# A minibinder for a DUF3140 domain-containing protein

The target was a DUF3140 domain-containing protein from Adhaeribacter.

Target sequence: MLHLLKLSKTVVKTKDQIYAEFRDLVNMGSGELGKFLYSKESKLVDAEPQETDISPRKAGDRTIKILRKKRFELTKSNFEHMERVIAYLPKKIAERPEGDLAESIWRYSLMSWGHDPLKAPKIK

Starting binder: SREELEREYARLLARVLVVEDDEEFDAVRNRAKQIYYHLTGKYFSLAAYLAGEDPAEEEPAAQ

Predicted complex (target, then binder):
């Protein structure tokens, strides 16, 4: 029924598409993310083996800077980071562990990149 | 009607790509998610939709 509006897979994403994907996946505000990056839970993520070419702290810091800008202020470097975020988050979300999620490194890793998997989806 | 909601859903998905205002973006996306939930009983992932993947999200499992 709602599959009437499926986007074709493309080789290259437009900036509009990258931005929309980023805005949908990142559900933490800049203040909320900033508080998390100073938390003991964030330090537990820092102590883990690094998963990507940048640290979780650096990823969070760059995400905060993007969240504080209007769309017209976003730079080429900002879009490159958003591409990292929209690649990282879905893959990490799919690695959902069994057991308690609230105090998992999985959740904290996602939070360092701007996504809290335990935030309730808004329906209304 | 269902047909009206499907048309509105389509309009919102086209709109979400061109909205520059942060509050309007959130409103457009959230309304699309609301319509999707009403019609399907499932949560809508805009990011999955835009990536060309199944946008239907599973409800969180009980722990």
């Amino acid at each position: 029924m709602l599959h009437l509006l499926k986007l074709s897979k493309t080789v290259v994403k437009t900036k509009d598409q990258i931005y929309a994907e980023f805005r949908d996946l990142v559900n933490m505000g800049s203040g909320e993310l900033g508080k998390f990056l100073y938390s003991k839970e964030s330090k537990l993520v820092d102590a883990e083996p690094q998963e990507t070419d940048i640290s979780p702290r650096k990823a969070g810091d760059r995400t905060i800077k993007i969240l504080r800008k209007k769309r017209f202020e976003l730079t080429k470097s900002n879009f490159e980071h958003m591409e990292r975020v929209i690649a990282y988050l879905p893959k990490k979300i799919a690695e959902r562990p069994e057991g308690d999620l609230a105090e998992s490194i999985w959740r904290y890793s996602l939070m360092s990149w701007g996504h809290d998997p335990l935030k309730a989806p808004k329906i209304k | 009607s269902r047909e009206e909601l499907e048309r509105e859903y389509a309009r919102l998905l086209a709109r979400v790509l061109v909205v520059e205002d942060d509050e309007e973006f959130d409103a457009v996306r959230n309304r699309a998610k609301q319509i999707y939930y009403h019609l399907t009983g499932k949560y809508f992932s805009l990011a999955a939709y835009l990536a060309g993947e199944d946008p239907a999200e599973e409800e969180p499992a009980a722990q």

All structures and binding outcomes described here were computed, and none was measured in the laboratory.

## Helix 2 and the target's R23 and D24

The first round made the change Y37F in the binder's helix 2, where the tyrosine had no lasting contact with the target. The predicted outcome was essentially no change in affinity. F37 packed against the target's I123, but this hydrophobic contact apparently added little, and Y37 was kept.

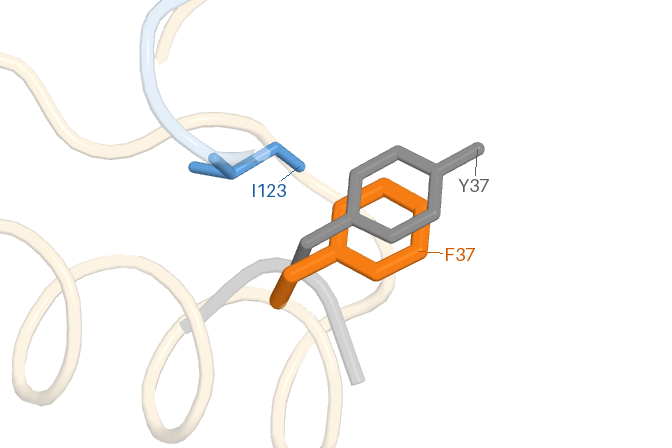
Y37F beside target I123, with the old side chain in gray, the new one in orange and target residues in blue. The close-ups each come from a single predicted structure, whose polar contacts are dashed; only those that persist from model to model count as bonds in the text.

The second round combined R29N in helix 2 with E53K in a loop. R29 had hydrogen-bonded to the backbone of target R23, while E53 had no steady partner. Compared with the starting binder, the modelled outcome was a gain, and the variant became the working design. N29 hydrogen-bonded to target D24, and K53 stayed unengaged. A short, neutral donor may have suited that carboxylate, although neither change was tested alone.

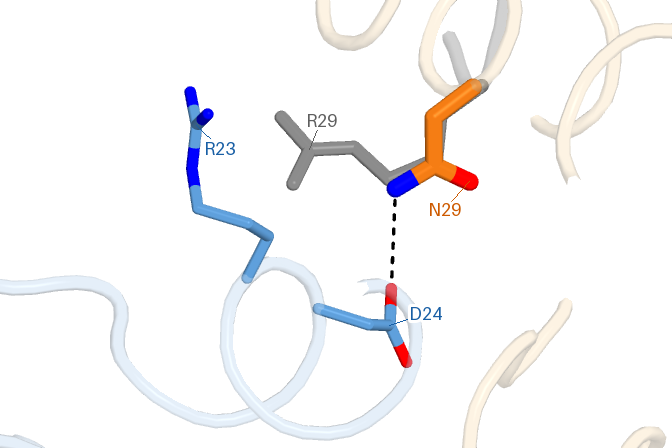
R29N with target R23 and D24.

Y9F and D26N came next. Y9, in helix 1, had no regular target contact, whereas D26, in helix 2, formed a salt bridge with target R23. The pair was predicted to hurt binding badly and was dropped. No reliable bound arrangement emerged. Asparagine preserves the size of aspartate but lacks its charge, so loss of the salt bridge was a plausible cause.

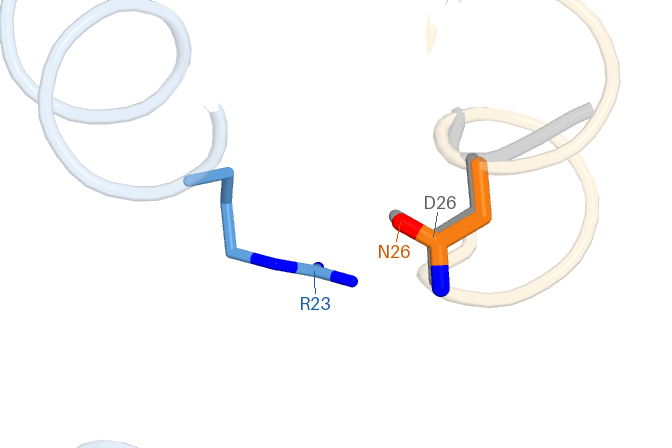
D26N, laid onto the earlier design's pose, with target R23.

## Helix 3 and its flanking loops

The binder was then changed at two loop positions by S45T and A62L. S45 had only grazed target D24, and A62 had no persistent contact. Computed binding was impaired, so both were discarded. The new residues engaged no more than the old, yet the binder shifted. Its E20, N30 and L46 gained contacts with target R23, K122 and A20, respectively, while its Y43 lost target P121 and its A47 lost target D24. The contacts left behind may have been the more valuable ones.

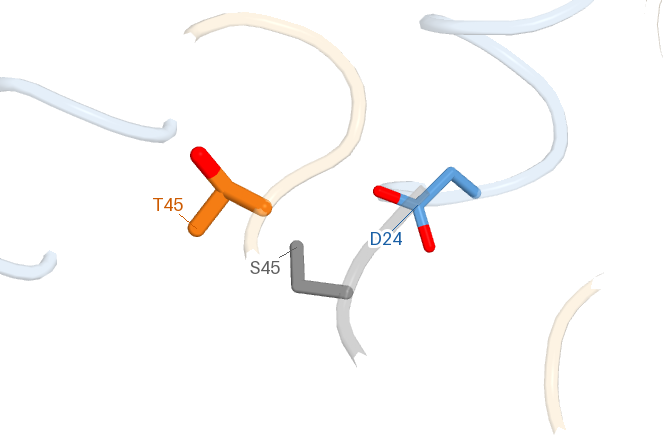
S45T with target D24.

Another round paired L50M with Q63V. L50, in helix 3, had packed against target Q17, A20 and E21 and made a backbone hydrogen bond to Q17, while the terminal Q63 brushed target A102 and L118. Modelling suggested far poorer binding, and the working design stood. The variant could not be placed convincingly. Flexible methionine may have fitted less well than branched leucine, but Q63V could also have contributed.

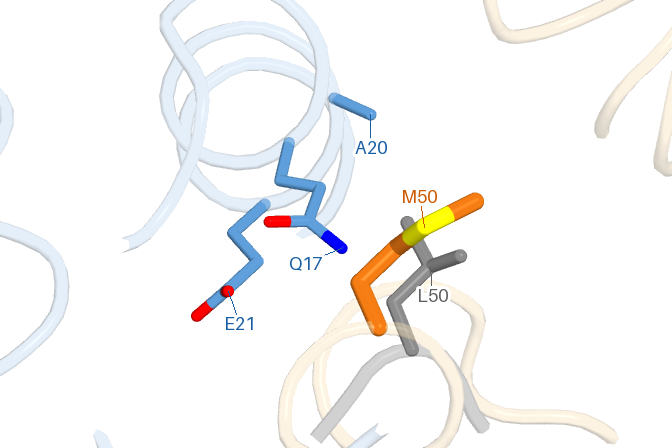
L50M with target Q17, A20 and E21.

## Helix 1 and the adjoining loop

Y9F was next tried alone, removing the hydroxyl from a ring with no steady target contact. The prediction was a gain of affinity, and F9 joined the working design. It found no target partner either, so contacts did not explain the gain. The result did point to D26N, alone or in combination with F9, as the source of the earlier loss.

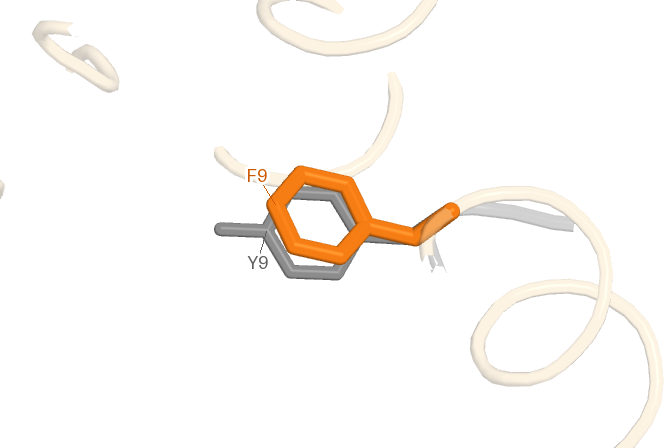
Y9F, with no target residue near enough to be drawn.

A10Q lengthened the neighbouring side chain, which also lacked a lasting contact. Against the working design, the computed outcome was a wash, and A10 stayed. Q10 remained unengaged, although the binder's K33 came to lie against target I123. Position 10 seemed to have little bearing on recognition.

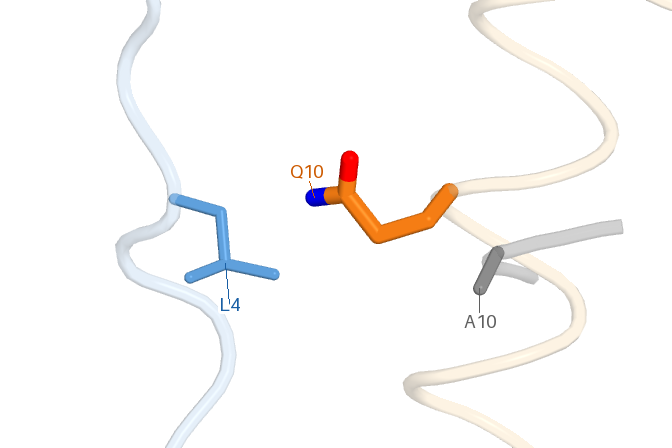
A10Q with target L4.

V18T and V19P altered the loop between helices 1 and 2, where neither valine had a regular partner on the target. Together they were predicted to help binding, and both were carried forward. T18 lightly touched target D16, P19 made no steady contact, and the binder's K33 gained packing against target I123. Proline may have stiffened the loop, or polar threonine may have suited the nearby aspartate; the two effects were not separated.

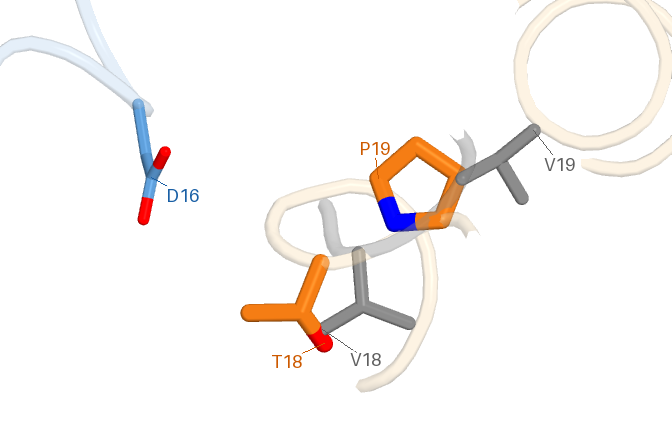
V18T and V19P with target D16.

## Packing along helices 2 and 3

Helix 2 was changed by F25L and K33R. F25 had rested on target A20 and R23, while K33 formed a salt bridge with target D24 and lay against target I123. Severe impairment followed in the prediction, and the pair was set aside. No dependable pose was found. Leucine lacks the flat face that phenylalanine can offer an arginine, and R33 kept the charge but altered its reach and shape. Either could have upset the fit.

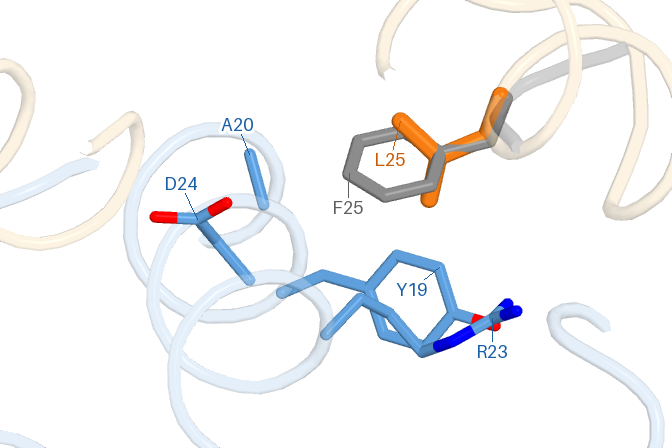
F25L, laid onto the earlier design's pose, with target Y19, A20, R23 and D24.

The next round joined Y37W to G52S. By this stage Y37 packed against target I123, while the loop residue G52 had no stable contact. Modelling suggested much poorer binding, and neither was kept. W37 lost I123, S52 gained nothing, and the binder shifted, separating its Y43 from target I123 and its P60 from target P121. The indole may have been too bulky where phenylalanine had been tolerated, or the loop may have needed glycine's flexibility.

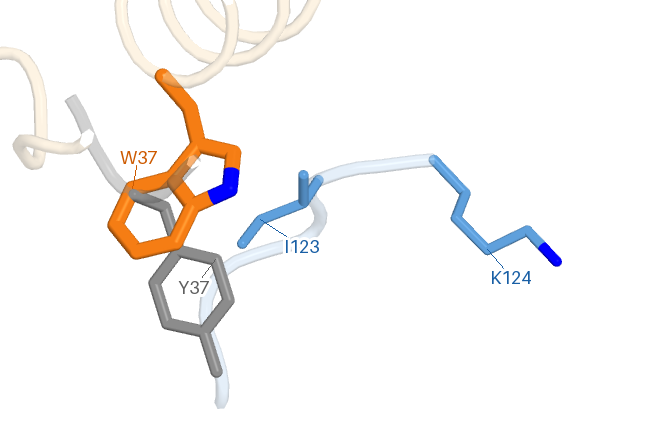
Y37W with target I123 and K124.

L46H was combined with A61F. L46, in helix 3, had packed against target D24 and hydrogen-bonded to it through the backbone. A61, in the binder's tail, had skimmed target R96, L101, P117 and L118. The predicted outcome was a large loss of affinity, and both were rejected. H46 retained both interactions with D24, and F61 packed against target L118. The contacts offered no clear explanation, though either ring may have fitted awkwardly.

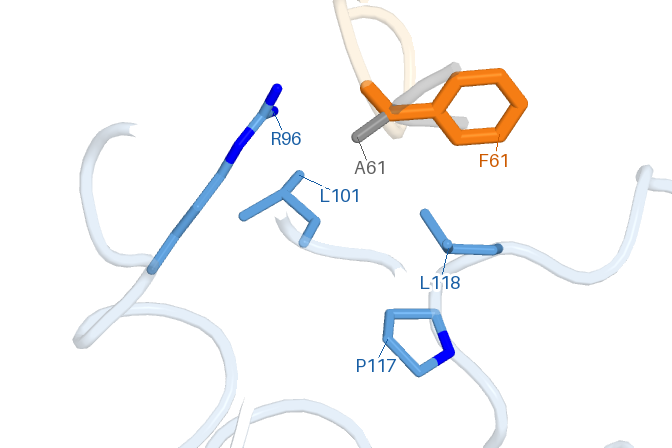
A61F with target R96, L101, P117 and L118.

L46F replaced the same leucine over target D24, accompanied by K53R at a loop position without a steady partner. Relative to the working design, the computed outcome was a heavy loss, so L46 and K53 remained. F46 preserved the D24 contacts, and R53 reached target P90. Both rings tried at position 46 had fared poorly, suggesting a preference for an aliphatic shape, although each had come with a second change.

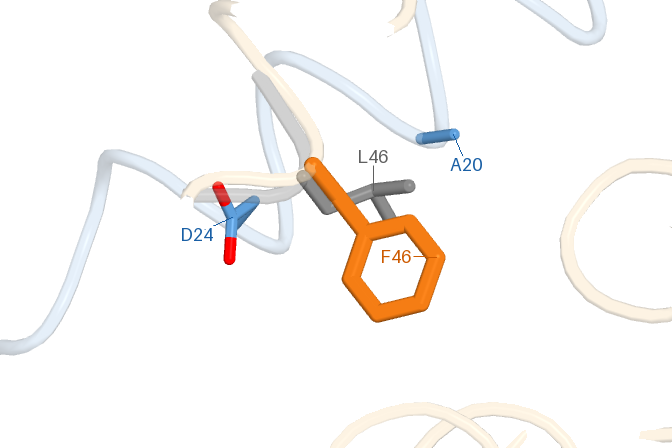
L46F with target A20 and D24.

## Around the target's Y19 to L25

D22H and N29D altered two polar positions in helix 2. D22 had hydrogen-bonded to target Y19 and both packed and formed a salt bridge with target R23; N29 had hydrogen-bonded to target D24. The pair was predicted to hurt binding greatly and was not adopted. It yielded no credible bound pose. Both changes were electrostatically suspect, since one removed an acid beside an arginine and the other introduced an acid facing an aspartate.

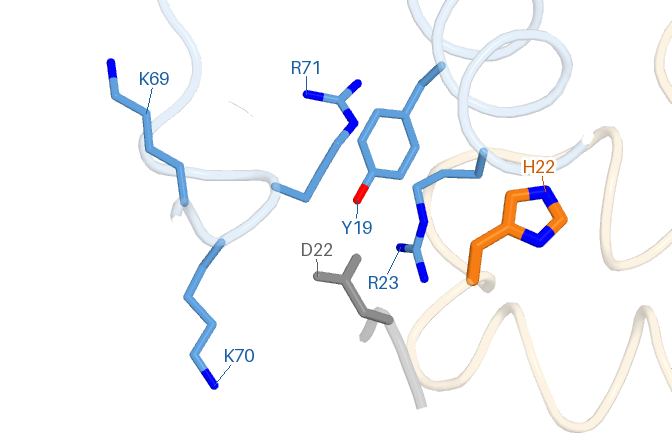
D22H, laid onto the earlier design's pose, with target Y19, R23, K69, K70 and R71.

The binder was next changed by L17F and D22N. L17, in the loop after helix 1, had packed against target D16 and Q17, while D22 engaged target Y19 and R23. Modelled binding was sharply impaired, and the pair was dropped. F17 kept both partners, and so did N22, but the salt bridge to R23 vanished, as did packing between the binder's K33 and target I123. As with D22H, the missing negative charge was a likely cause, though F17 was not cleared.

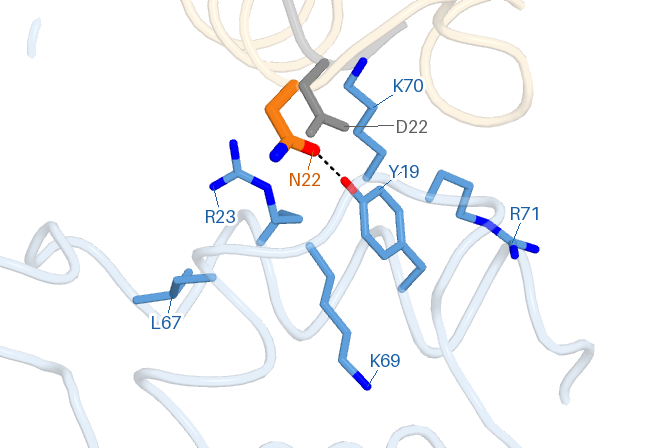
D22N with target Y19, R23, L67, K69, K70 and R71.

A47E changed a helix 3 alanine that had nestled against target E21, D24 and L25, with a backbone hydrogen bond to D24. Modelling suggested far poorer binding, and A47 was retained. The variant had no well-defined placement. Glutamate probably crowded a site suited to a methyl group while bringing negative charge up against two target acids.

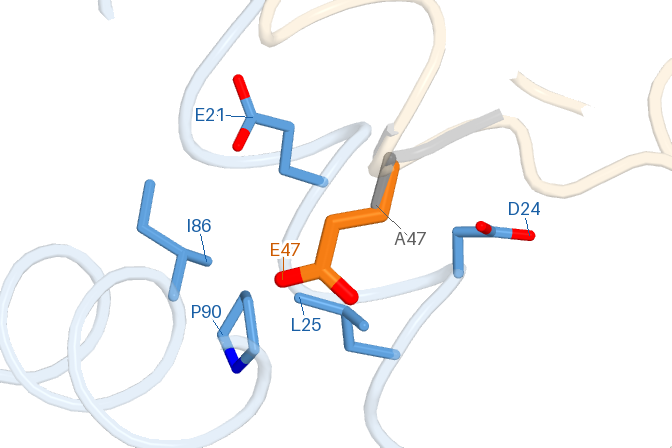
A47E, laid onto the earlier design's pose, with target E21, D24, L25, I86 and P90.

## Loop contacts at the interface's edges

A61V enlarged the tail alanine that had lightly touched target R96, L101, P117 and L118. The prediction was little or no change in affinity, and the working design stood. V61 packed against target L101 and L118, while the binder's K33 lost target I123. The exchange may have balanced out, or these peripheral contacts may have mattered little.

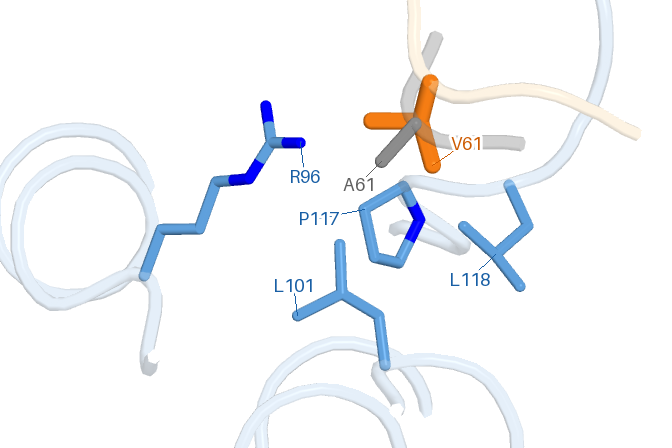
A61V with target R96, L101, P117 and L118.

L17A shortened the loop leucine that lay against target D16 and Q17. Compared with the working design, the computed outcome was a large loss, and L17 was kept. A17 scarcely reached D16 and lost Q17. Leucine's bulk probably provided important packing, even against these polar residues.

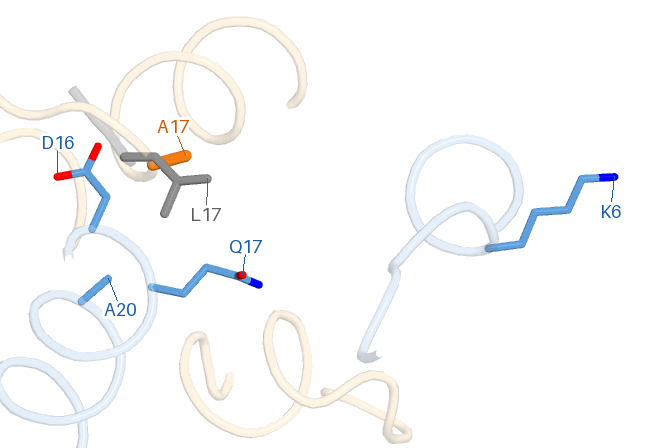
L17A with target K6, D16, Q17 and A20.

## What the target wants from a binder

The best design carried Y9F, V18T, V19P, R29N and E53K. It had a confidently modelled interface and was predicted to bind far better than the starting binder.

Final binder: SREELEREFARLLARVLTPEDDEEFDAVNNRAKQIYYHLTGKYFSLAAYLAGKDPAEEEPAAQ

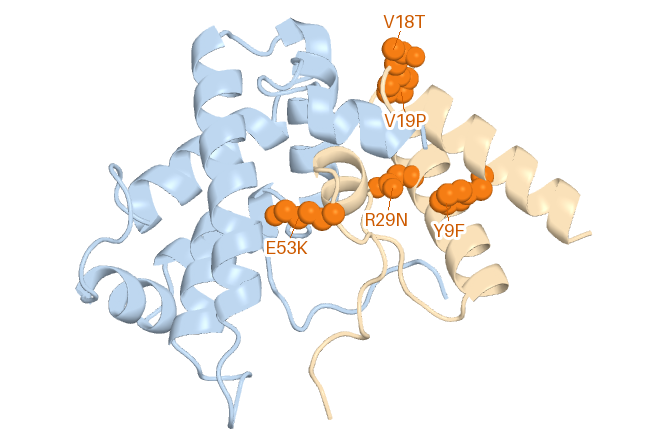
The final complex, with the target in pale blue, the binder in pale orange and side chains differing from the start as orange spheres.

The predictions favored complementary charges around the target's R23 and D24. Binder aspartates at 22 and 26 paired with R23, while N29 and K33 met D24, which also hydrogen-bonded to the backbone of binder L46 and A47.

Around this polar centre, they favored closely fitted hydrophobic side chains. Single changes supported a leucine-sized residue at binder position 17, against target D16 and Q17, and a small, uncharged one at 47. Evidence for keeping the binder's F25, L46 and L50 came only from paired changes. At the edge, binder Q34, Y37, Y43 and P60 covered target P121 and I123, and binder E59 paired with target K124. The models also preferred binder F9, and T18 with P19, despite little direct contact.

The predictions argued against neutralizing the binder's acids beside target R23, placing acids near target D24, shrinking binder L17 and, less certainly, putting rings at binder position 46 or tryptophan at 37. Extra hydrophobic contact from F37 or V61 brought no predicted benefit.